The target is a SnoaL-like domain protein from an unclassified Leptospira.

Target sequence: MLFEKTFQEMPDLHATIHRYAFRDDILFIEMTFKATIAGESFAWDNIDRFLLANGKALERKAFFDPTELQRRFSNHSK

Starting binder sequence: NLIERAESMSDEELQKAMKRAIERLRELSEEGDDDEEEEEAMALLAKIAIAAAIYQERNGKPIDSKEFFLFYALFQ

Here is the predicted structure of the unmutated complex.
């Protein structure tokens, strides 16, 4: 895993959890992430969807608008 | 299910469960990334998020768990 590299680039990364919904075996969690990269702060909203079965998370998918993250990663990779 | 179990826990039990899950996530981040460890990490993330949400709803303020949100975001 690349936790150390990502954390070094975004040491102030954090999230606020807003709410969740659960039906059958599907869990949705809504949150806002905030971070600073290269002196610029940004935030993005995210919804995670988990498929839960037998005490395990069999699937996880994140739904978010990637625009600012893609822009920042493109500039950073230069 | 996970929701019913978490809803039955006290605030103290929720905080302890979160701390244990965060410690386990830290261990997983240092060891490897095979499929079995990834499934465990995803389940821990879900448990922590549920506990944090329930605590916030009960108390009107977020649980003191900044370290969790760092791990949660990094597992993206």
């Amino acid at each position: 895993m690349l936790f150390e590299k990502t954390f070094q680039e975004m040491p102030d990364l954090h999230a606020t959890i807003h709410r969740y919904a659960f039906r059958d075996d599907i869990l949705f969690i809504e949150m806002t992430f905030k971070a600073t990269i290269a002196g610029e702060s940004f935030a993005w909203d995210n919804i995670d969807r988990f498929l839960l079965a037998n005490g395990k998370a069999l699937e996880r998918k994140a739904f978010f608008d990637p625009t600012e993250l893609q822009r920042r990663f493109s500039n950073h990779s230069k | 299910n996970l929701i019913e179990r978490a809803e039955s826990m006290s605030d103290e039990e929720l905080q302890k469960a979160m701390k244990r899950a965060i410690e386990r996530l830290r261990e997983l981040s240092e060891e490897g990334d095979d499929d079995e460890e990834e499934e465990e990490a995803m389940a821990l993330l879900a448990k922590i998020a549920i506990a944090a949400a329930i605590y916030q709803e009960r108390n009107g303020k977020p649980i003191d768990s900044k370290e969790f949100f760092l791990f949660y975001a990094l597992f993206q």

All structures here are computer models, and all effects on binding are predicted from them, not measured.

Q: What does p.Ala49Met/p.Gln56Val do to the starting binder?

A: The pair is predicted to be tolerated, with no clear gain, so the starting design remains the incumbent, the best so far. In binder helix 3, Met49 keeps alanine's contact with target Ile29 and also reaches target Phe50, while Val56 rests against target Ile17. The binder shifts, however, and contacts lost elsewhere may offset this added hydrophobic packing.

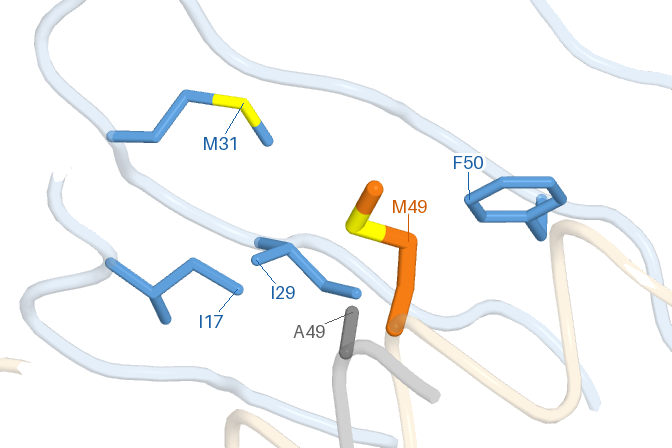
The p.Ala49Met replacement beside target Ile29 and Phe50, with the old side chain gray, the new one orange and target residues blue. Each close-up shows one of several predicted models, with close polar atoms joined by dashes; some don't hold up in repeat predictions, and the text doesn't count them.

Q: How does p.Ser29Ile/p.Ala49Leu/p.Phe69Thr/p.Leu74Trp compare?

A: Computed binding is about level, and the incumbent stays. Binder Leu49 adds contact with target Phe50, but the smaller Thr69 trades target Ala15 and Ile17 for His14 as the pose moves. Binder Ile29 and Trp74 find little to touch, so their hydrophobic surface probably goes unused.

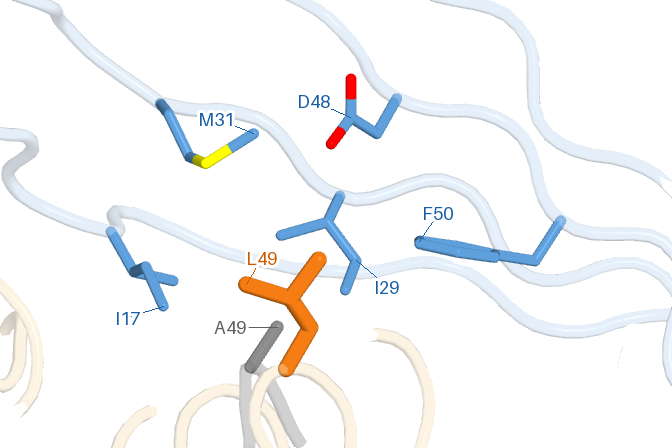
The p.Ala49Leu replacement near target Ile29, Met31 and Phe50.

Q: What follows from p.Ile3Val/p.Glu39Gln?

A: Computed binding goes up, and this design becomes the incumbent. Binder Val3 preserves the packing against target Tyr20 and Phe22. Binder Glu39 only grazed the target strand carrying Lys56 and Ala57, whereas Gln39 lies against both and forms a backbone-to-backbone hydrogen bond with Ala57. Binder Glu36 also gains a salt bridge to target Lys56. Closer seating against this strand may explain the gain, though neither replacement is tested alone.

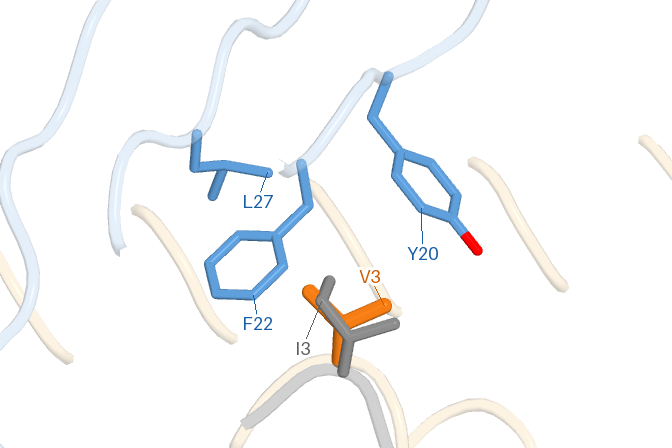
The p.Ile3Val replacement beside target Tyr20, Phe22 and Leu27.

Q: How does the binder respond to p.Met42Gly/p.Ala43Gly/p.Leu45Met/p.Ala53Phe?

A: The set is predicted to be advantageous and is carried forward. Binder Ala53 touched only target Tyr20, but the broad phenylalanine ring spans the target strand from Ile17 to Tyr20. Binder Met45 reaches target Arg60 as well as Phe50. The two glycines give up side-chain packing, yet may let helix 3 settle closer, since binder Gln39, Ala46 and Ile50 all gain contacts. The credit belongs to the group.

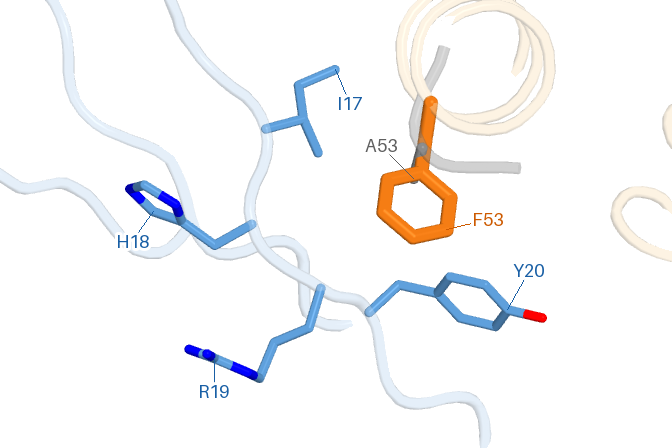
The p.Ala53Phe replacement along target Ile17, His18, Arg19 and Tyr20.

Q: What is the effect of p.Ala49Leu/p.Ala73Phe?

A: Computed binding goes up, giving a new incumbent. Binder Leu49 extends from target Ile29 to Met31 and Phe50. In binder helix 4, Ala73 scarcely reached target Leu13, while Phe73 meets an aromatic cluster of target Phe3, Phe7, Phe33 and Trp44. Both replacements cover hydrophobic surface. Leu49 brought no net gain earlier, which points toward Phe73, although the accompanying changes differed.

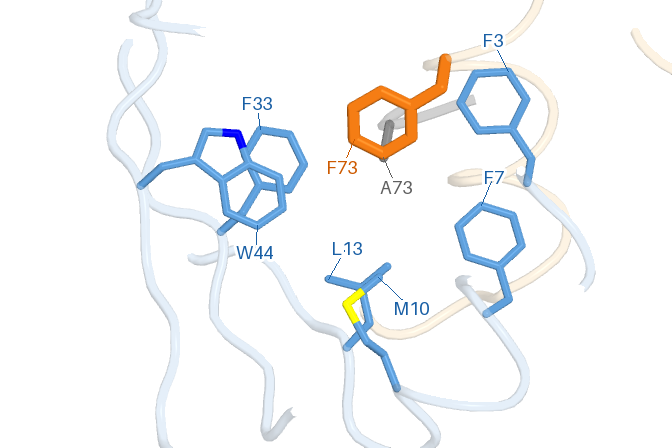
The p.Ala73Phe replacement among target Phe3, Phe7, Phe33 and Trp44.

Q: Where does p.Asn1Ser/p.Ser65Gln/p.Phe69Leu/p.Leu70Arg lead?

A: This design is predicted to be advantageous and takes over as the incumbent. Binder Ser65 had no stable partner, but the longer Gln65 hydrogen-bonds to target His14 and the backbone of Ala15. Binder Leu69 retains target Leu13, His14 and Ala15 while releasing Phe7 and Phe33. Binder Ser1 and Arg70 keep the existing contacts with target Phe22 and Phe7, respectively. The new hydrogen bonds may help, but their contribution is not isolated.

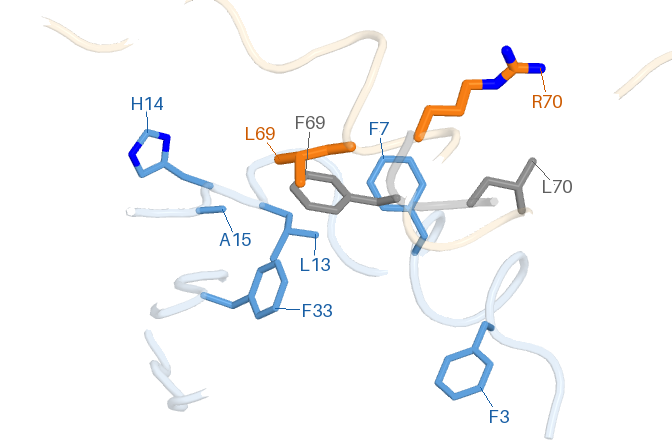
The p.Phe69Leu/p.Leu70Arg replacements near target Phe7, Leu13, His14 and Ala15.

Q: What happens with p.Glu36Val/p.Phe53Glu/p.Leu69Ser/p.Phe75Leu?

A: Computed binding hardly changes, and the replacements are not kept. Binder Glu53 still lies against target Ile17, Arg19 and Tyr20, where the arginine may make a negative charge acceptable. Binder Ser69 loses most of leucine's packing and Val36 has no lasting contact, while Leu75 gains target Arg60. An aromatic ring at binder position 53 appears dispensable in this combination.

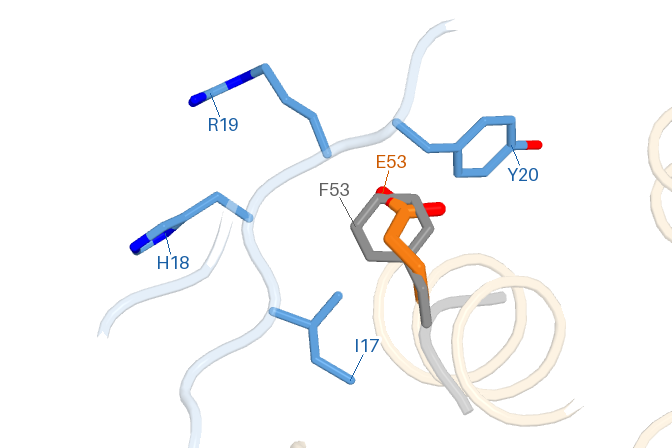
The p.Phe53Glu replacement beside target Ile17, Arg19 and Tyr20.

Q: How does p.Met45Phe/p.Ala52Thr fare?

A: It is predicted to be tolerated, leaving the incumbent in place. Binder Phe45 touches target Phe50 in addition to Arg60, and Thr52 makes fuller contact with target Ile17 than alanine did. Meanwhile, binder Gln56 loses its hydrogen bond to the backbone of that isoleucine, which may cancel the benefit of the extra packing.

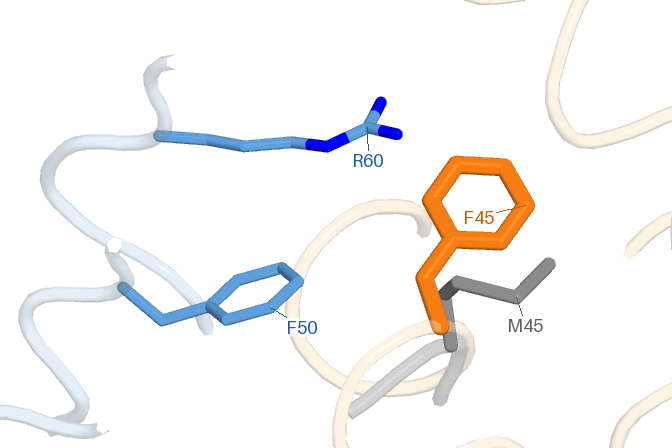
The p.Met45Phe replacement with target Phe50 and Arg60.

Q: What comes of p.Gln39His/p.Phe73Met?

A: Computed binding holds steady, and the incumbent is retained. Binder His39 keeps the hydrogen bond to target Ala57, which runs between backbones and so need not depend on glutamine. Binder Phe73, which in the incumbent rests on target Leu13 and Phe33, gives way to a methionine touching target Phe3, Phe7 and Leu13. A long, flexible hydrophobic chain seems able to stand in for the ring.

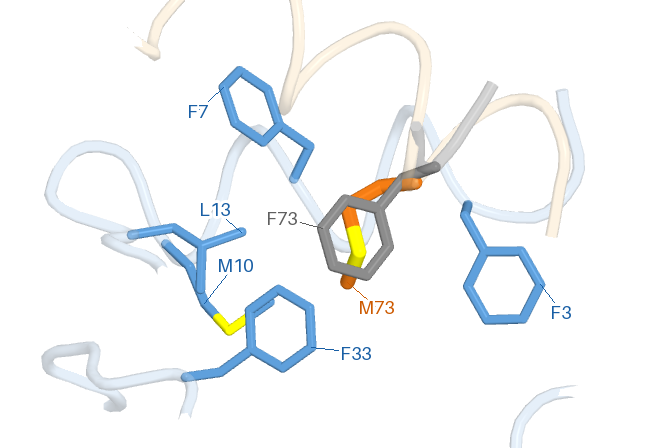
The p.Phe73Met replacement among target Phe3, Phe7, Leu13 and Phe33.

Q: What does p.Ala46Gly/p.Tyr72Glu do?

A: The pair is predicted to be damaging and is dropped. Binder Tyr72 lay against target Phe33 and hydrogen-bonded to target Asn46 and Asp48. Glutamate gives up these interactions and, despite a salt bridge to target Arg60, puts a negative charge near Asp48. Binder Gly46 also lacks the methyl group that met target Phe50. Charge repulsion and lost packing could both contribute.

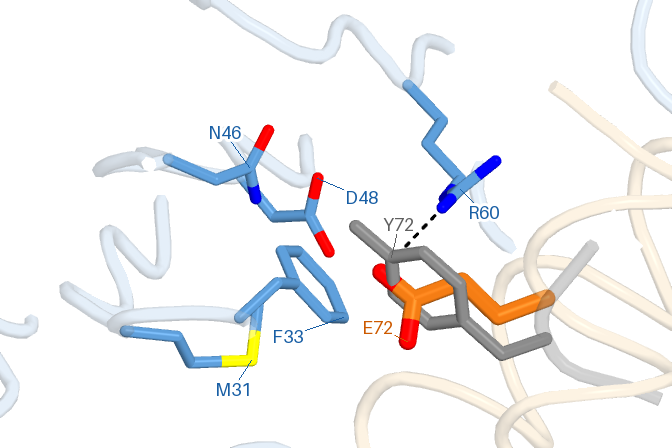
The p.Tyr72Glu replacement near target Phe33, Asn46, Asp48 and Arg60.

Q: How does p.Glu36Tyr/p.Gln65Asn/p.Phe73Val/p.Gln76Trp compare with the incumbent?

A: Computed binding goes down, so nothing is carried forward. Binder Val73 only brushes target Phe7, leaving phenylalanine's contacts with target Leu13 and Phe33 unmade. The shorter Asn65 loses the hydrogen bonds to target His14 and Ala15, and binder Tyr36 finds no partner. Binder Trp76 gains packing against target Phe33, Trp44, Ala62 and Phe64, but this apparently cannot make up for the other changes.

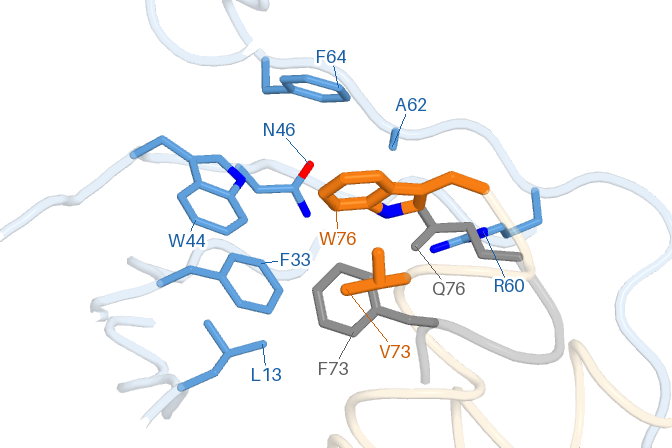
The p.Phe73Val/p.Gln76Trp replacements near target Leu13, Phe33, Trp44 and Phe64.

Q: What is the result of p.Ala46Val/p.Ile50Leu/p.Gln65Met/p.Leu74Met?

A: The set is predicted to be tolerated without displacing the incumbent. Binder Val46 reaches target Leu27 and Leu52 as well as Phe50, while binder Leu50 keeps target Tyr20 and Leu27 but loses Ile29. Binder Met65 gives up glutamine's hydrogen bonds, and Met74 leaves target Glu4. Either those interactions matter little, or the added hydrophobic packing compensates.

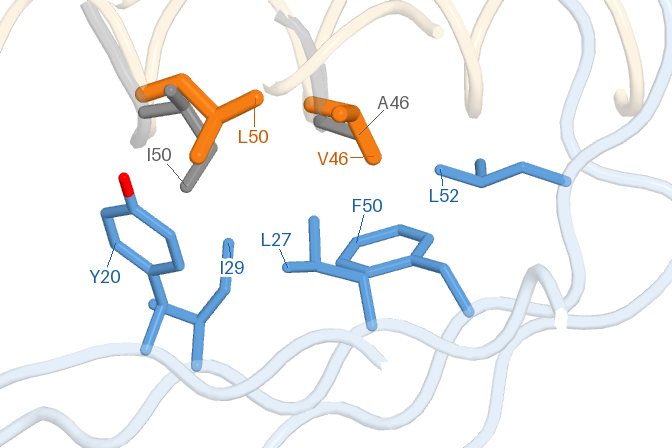
The p.Ala46Val/p.Ile50Leu replacements beside target Tyr20, Leu27, Phe50 and Leu52.

Q: And p.Ser1Asn/p.Gly42Gln/p.Gln65Leu/p.Leu69Phe?

A: Computed binding is much the same, and the incumbent stands. Binder Leu65 cannot make glutamine's side-chain hydrogen bonds, but Phe69 reaches target Met31 and Phe33, and binder Gln42 meets target Arg60. Binder Asn1 stays on target Phe22. Once more, the polar contacts of binder position 65 seem replaceable when packing grows elsewhere.

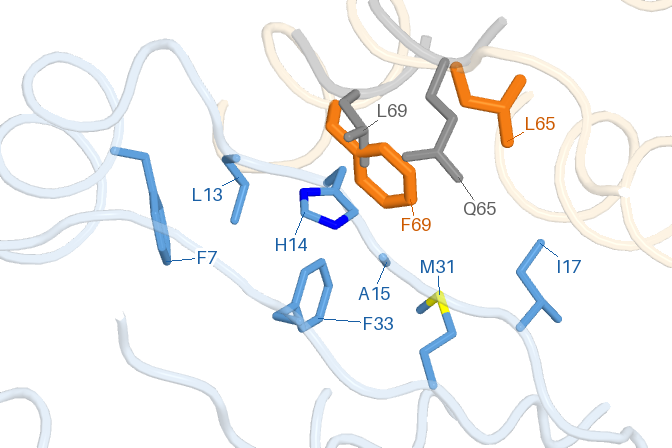
The p.Gln65Leu/p.Leu69Phe replacements near target His14, Ala15, Met31 and Phe33.

Q: How does the binder take p.Glu7Val/p.Glu36Gln/p.Gly43Asp/p.Gln65Arg?

A: Computed binding goes down sharply, and the design is set aside. No reliable bound arrangement emerges, so only the old contacts offer clues. Binder Glu7 hydrogen-bonded to target Tyr20, and binder Gln65 to target His14 and Ala15. Binder Gly43 sat near target Leu52, Gly55, Lys56 and Ala57, where a larger, charged aspartate might not fit. The cause remains uncertain.

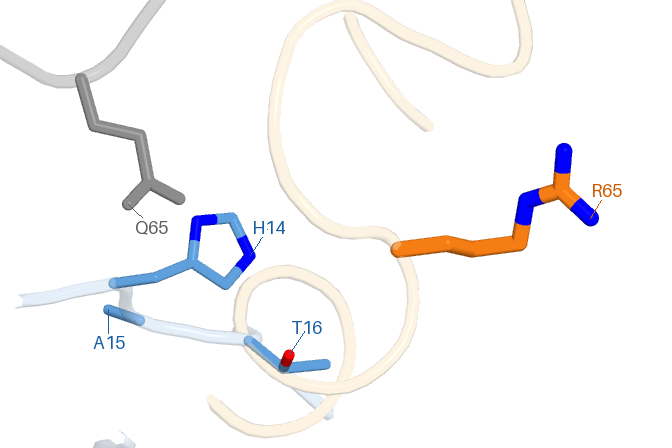
The p.Gln65Arg replacement, laid onto the incumbent's pose, beside target His14, Ala15 and Thr16.

Q: What follows from p.Glu7Ser/p.Arg70Lys?

A: Together they are predicted to be tolerated, and the incumbent is unchanged. Binder Lys70 leans on target Phe7 as arginine did, probably through the hydrocarbon stretch both possess. Binder Ser7 loses the hydrogen bond to target Tyr20, suggesting that loss of this bond alone does not explain the previous design's fall.

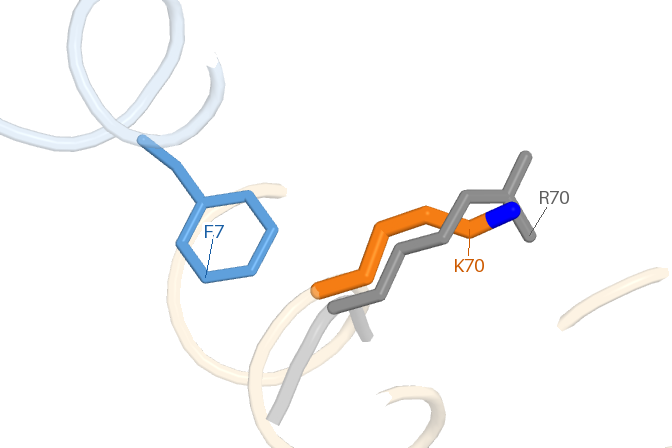
The p.Arg70Lys replacement next to target Phe7.

Q: What about p.Ile48Val/p.Phe53His/p.Leu74Ala/p.Phe75Leu?

A: There is no clear change in computed binding, so the incumbent stays. Binder His53 covers the same target stretch as phenylalanine, Ile17 to Tyr20, and adds a hydrogen bond to the backbone of target His18. A polar ring thus seems to suit this strand too, although binder Gln56 loses its own bond there. Binder Ala74 leaves target Glu4, binder Leu75 makes a backbone hydrogen bond to target Arg60, and binder position 48 remains out of contact.

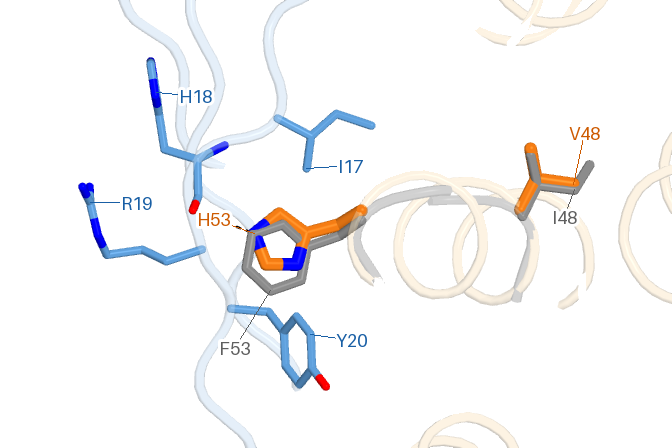
The p.Ile48Val/p.Phe53His replacements with target Ile17, His18, Arg19 and Tyr20.

Q: Where does p.Ser1Thr/p.Val3Ala/p.Gln56Glu/p.Tyr72Leu lead?

A: The combination is predicted to be severely damaging and is discarded. Its placement on the target is too uncertain to read new contacts. Chemically, binder Leu72 cannot reproduce tyrosine's hydrogen bonds to target Asn46 and Asp48, and binder Ala3 offers less surface to target Tyr20 and Phe22. Binder Glu56 lacks the amide that probably bonded to the backbone of target Ile17. Several attachment points may weaken at once.

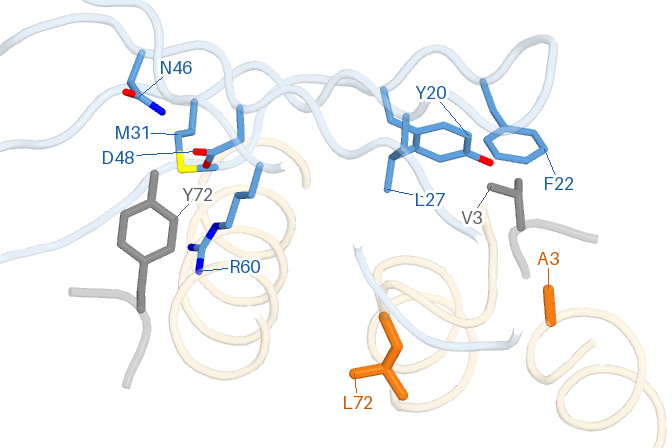
The p.Val3Ala/p.Tyr72Leu replacements, laid onto the incumbent's pose, with target Tyr20, Phe22, Asn46 and Asp48.

Q: How does p.Ile50Met/p.Tyr72His fare?

A: It is predicted to be tolerated, though it is not adopted. Binder His72 retains packing against target Phe33 and a hydrogen bond to target Asp48, while binder Met50 still covers target Tyr20 and Leu27. Set beside the designs carrying Glu72 and Leu72, this suggests that the site prefers a ring able to donate a hydrogen bond.

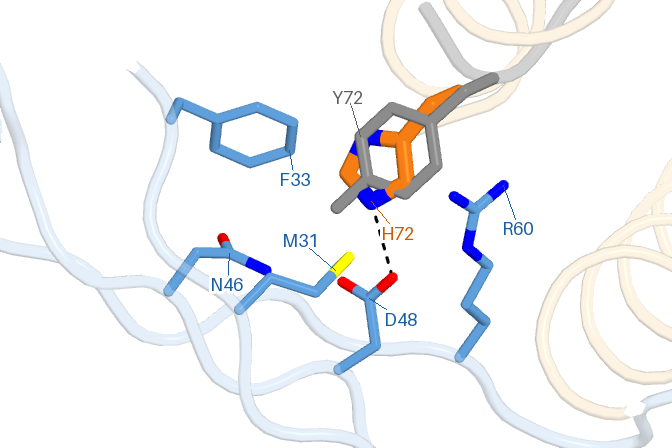
The p.Tyr72His replacement near target Met31, Phe33, Asp48 and Arg60.

Q: What is the effect of p.Ser1Thr/p.Leu44Val/p.Phe73His/p.Leu74Ile?

A: Computed binding goes down, and the incumbent is kept. Binder His73 touches target Glu4 instead of Leu13 and Phe33, and binder Ile74 moves from target Glu4 to Phe64. Contacts at binder positions 1 and 44 are unchanged. A plausible reading is that a polar ring is poorly suited to the hydrophobic patch that accepts phenylalanine or methionine, though His73 is not tested alone.

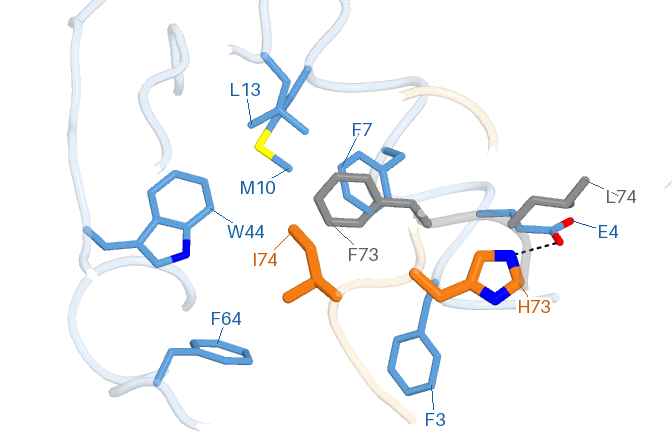
The p.Phe73His/p.Leu74Ile replacements near target Glu4, Phe7, Leu13 and Phe64.

The best design overall is the incumbent established by p.Asn1Ser/p.Ser65Gln/p.Phe69Leu/p.Leu70Arg. It also carries p.Ile3Val/p.Glu39Gln, p.Met42Gly/p.Ala43Gly/p.Leu45Met/p.Ala53Phe and p.Ala49Leu/p.Ala73Phe. Its predicted binding is far better than that of the starting binder, and its interface is modelled with confidence.

Final binder sequence: SLVERAESMSDEELQKAMKRAIERLRELSEEGDDDEEEQEAGGLMAKILIAAFIYQERNGKPIDQKEFLRFYFLFQ

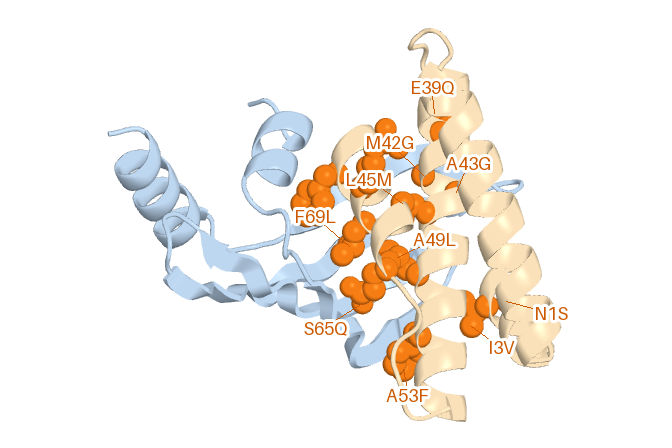
The whole final complex, with the target pale blue, the binder pale orange and side chains that differ from the start as orange spheres.

The predictions favor a binder whose helix 3 lays hydrophobic side chains across target Tyr20, Leu27, Ile29, Met31 and Phe50: alanine or valine at binder position 46, leucine at 49, and isoleucine, leucine or methionine at 50. Binder position 53 suits a side chain long enough to follow the target strand from Ile17 to Tyr20, with phenylalanine, histidine and glutamate all accepted. Glutamine or histidine at binder position 39 supports the backbone bond to target Ala57, and binder Val3 covers target Tyr20 and Phe22.

In binder helix 4, the predictions favor different chemistry at neighboring positions: a hydrogen-bonding ring, tyrosine or histidine, at 72 facing target Asp48, and a large hydrophobic residue, phenylalanine or methionine, at 73 beside target Leu13. Binder Gln65 adds hydrogen bonds that appear replaceable. The binder choices to avoid, each inferred from designs with several replacements, are glutamate or leucine at 72, a small or polar residue at 73, and possibly alanine at 3, aspartate at 43, glycine at 46 and arginine at 65.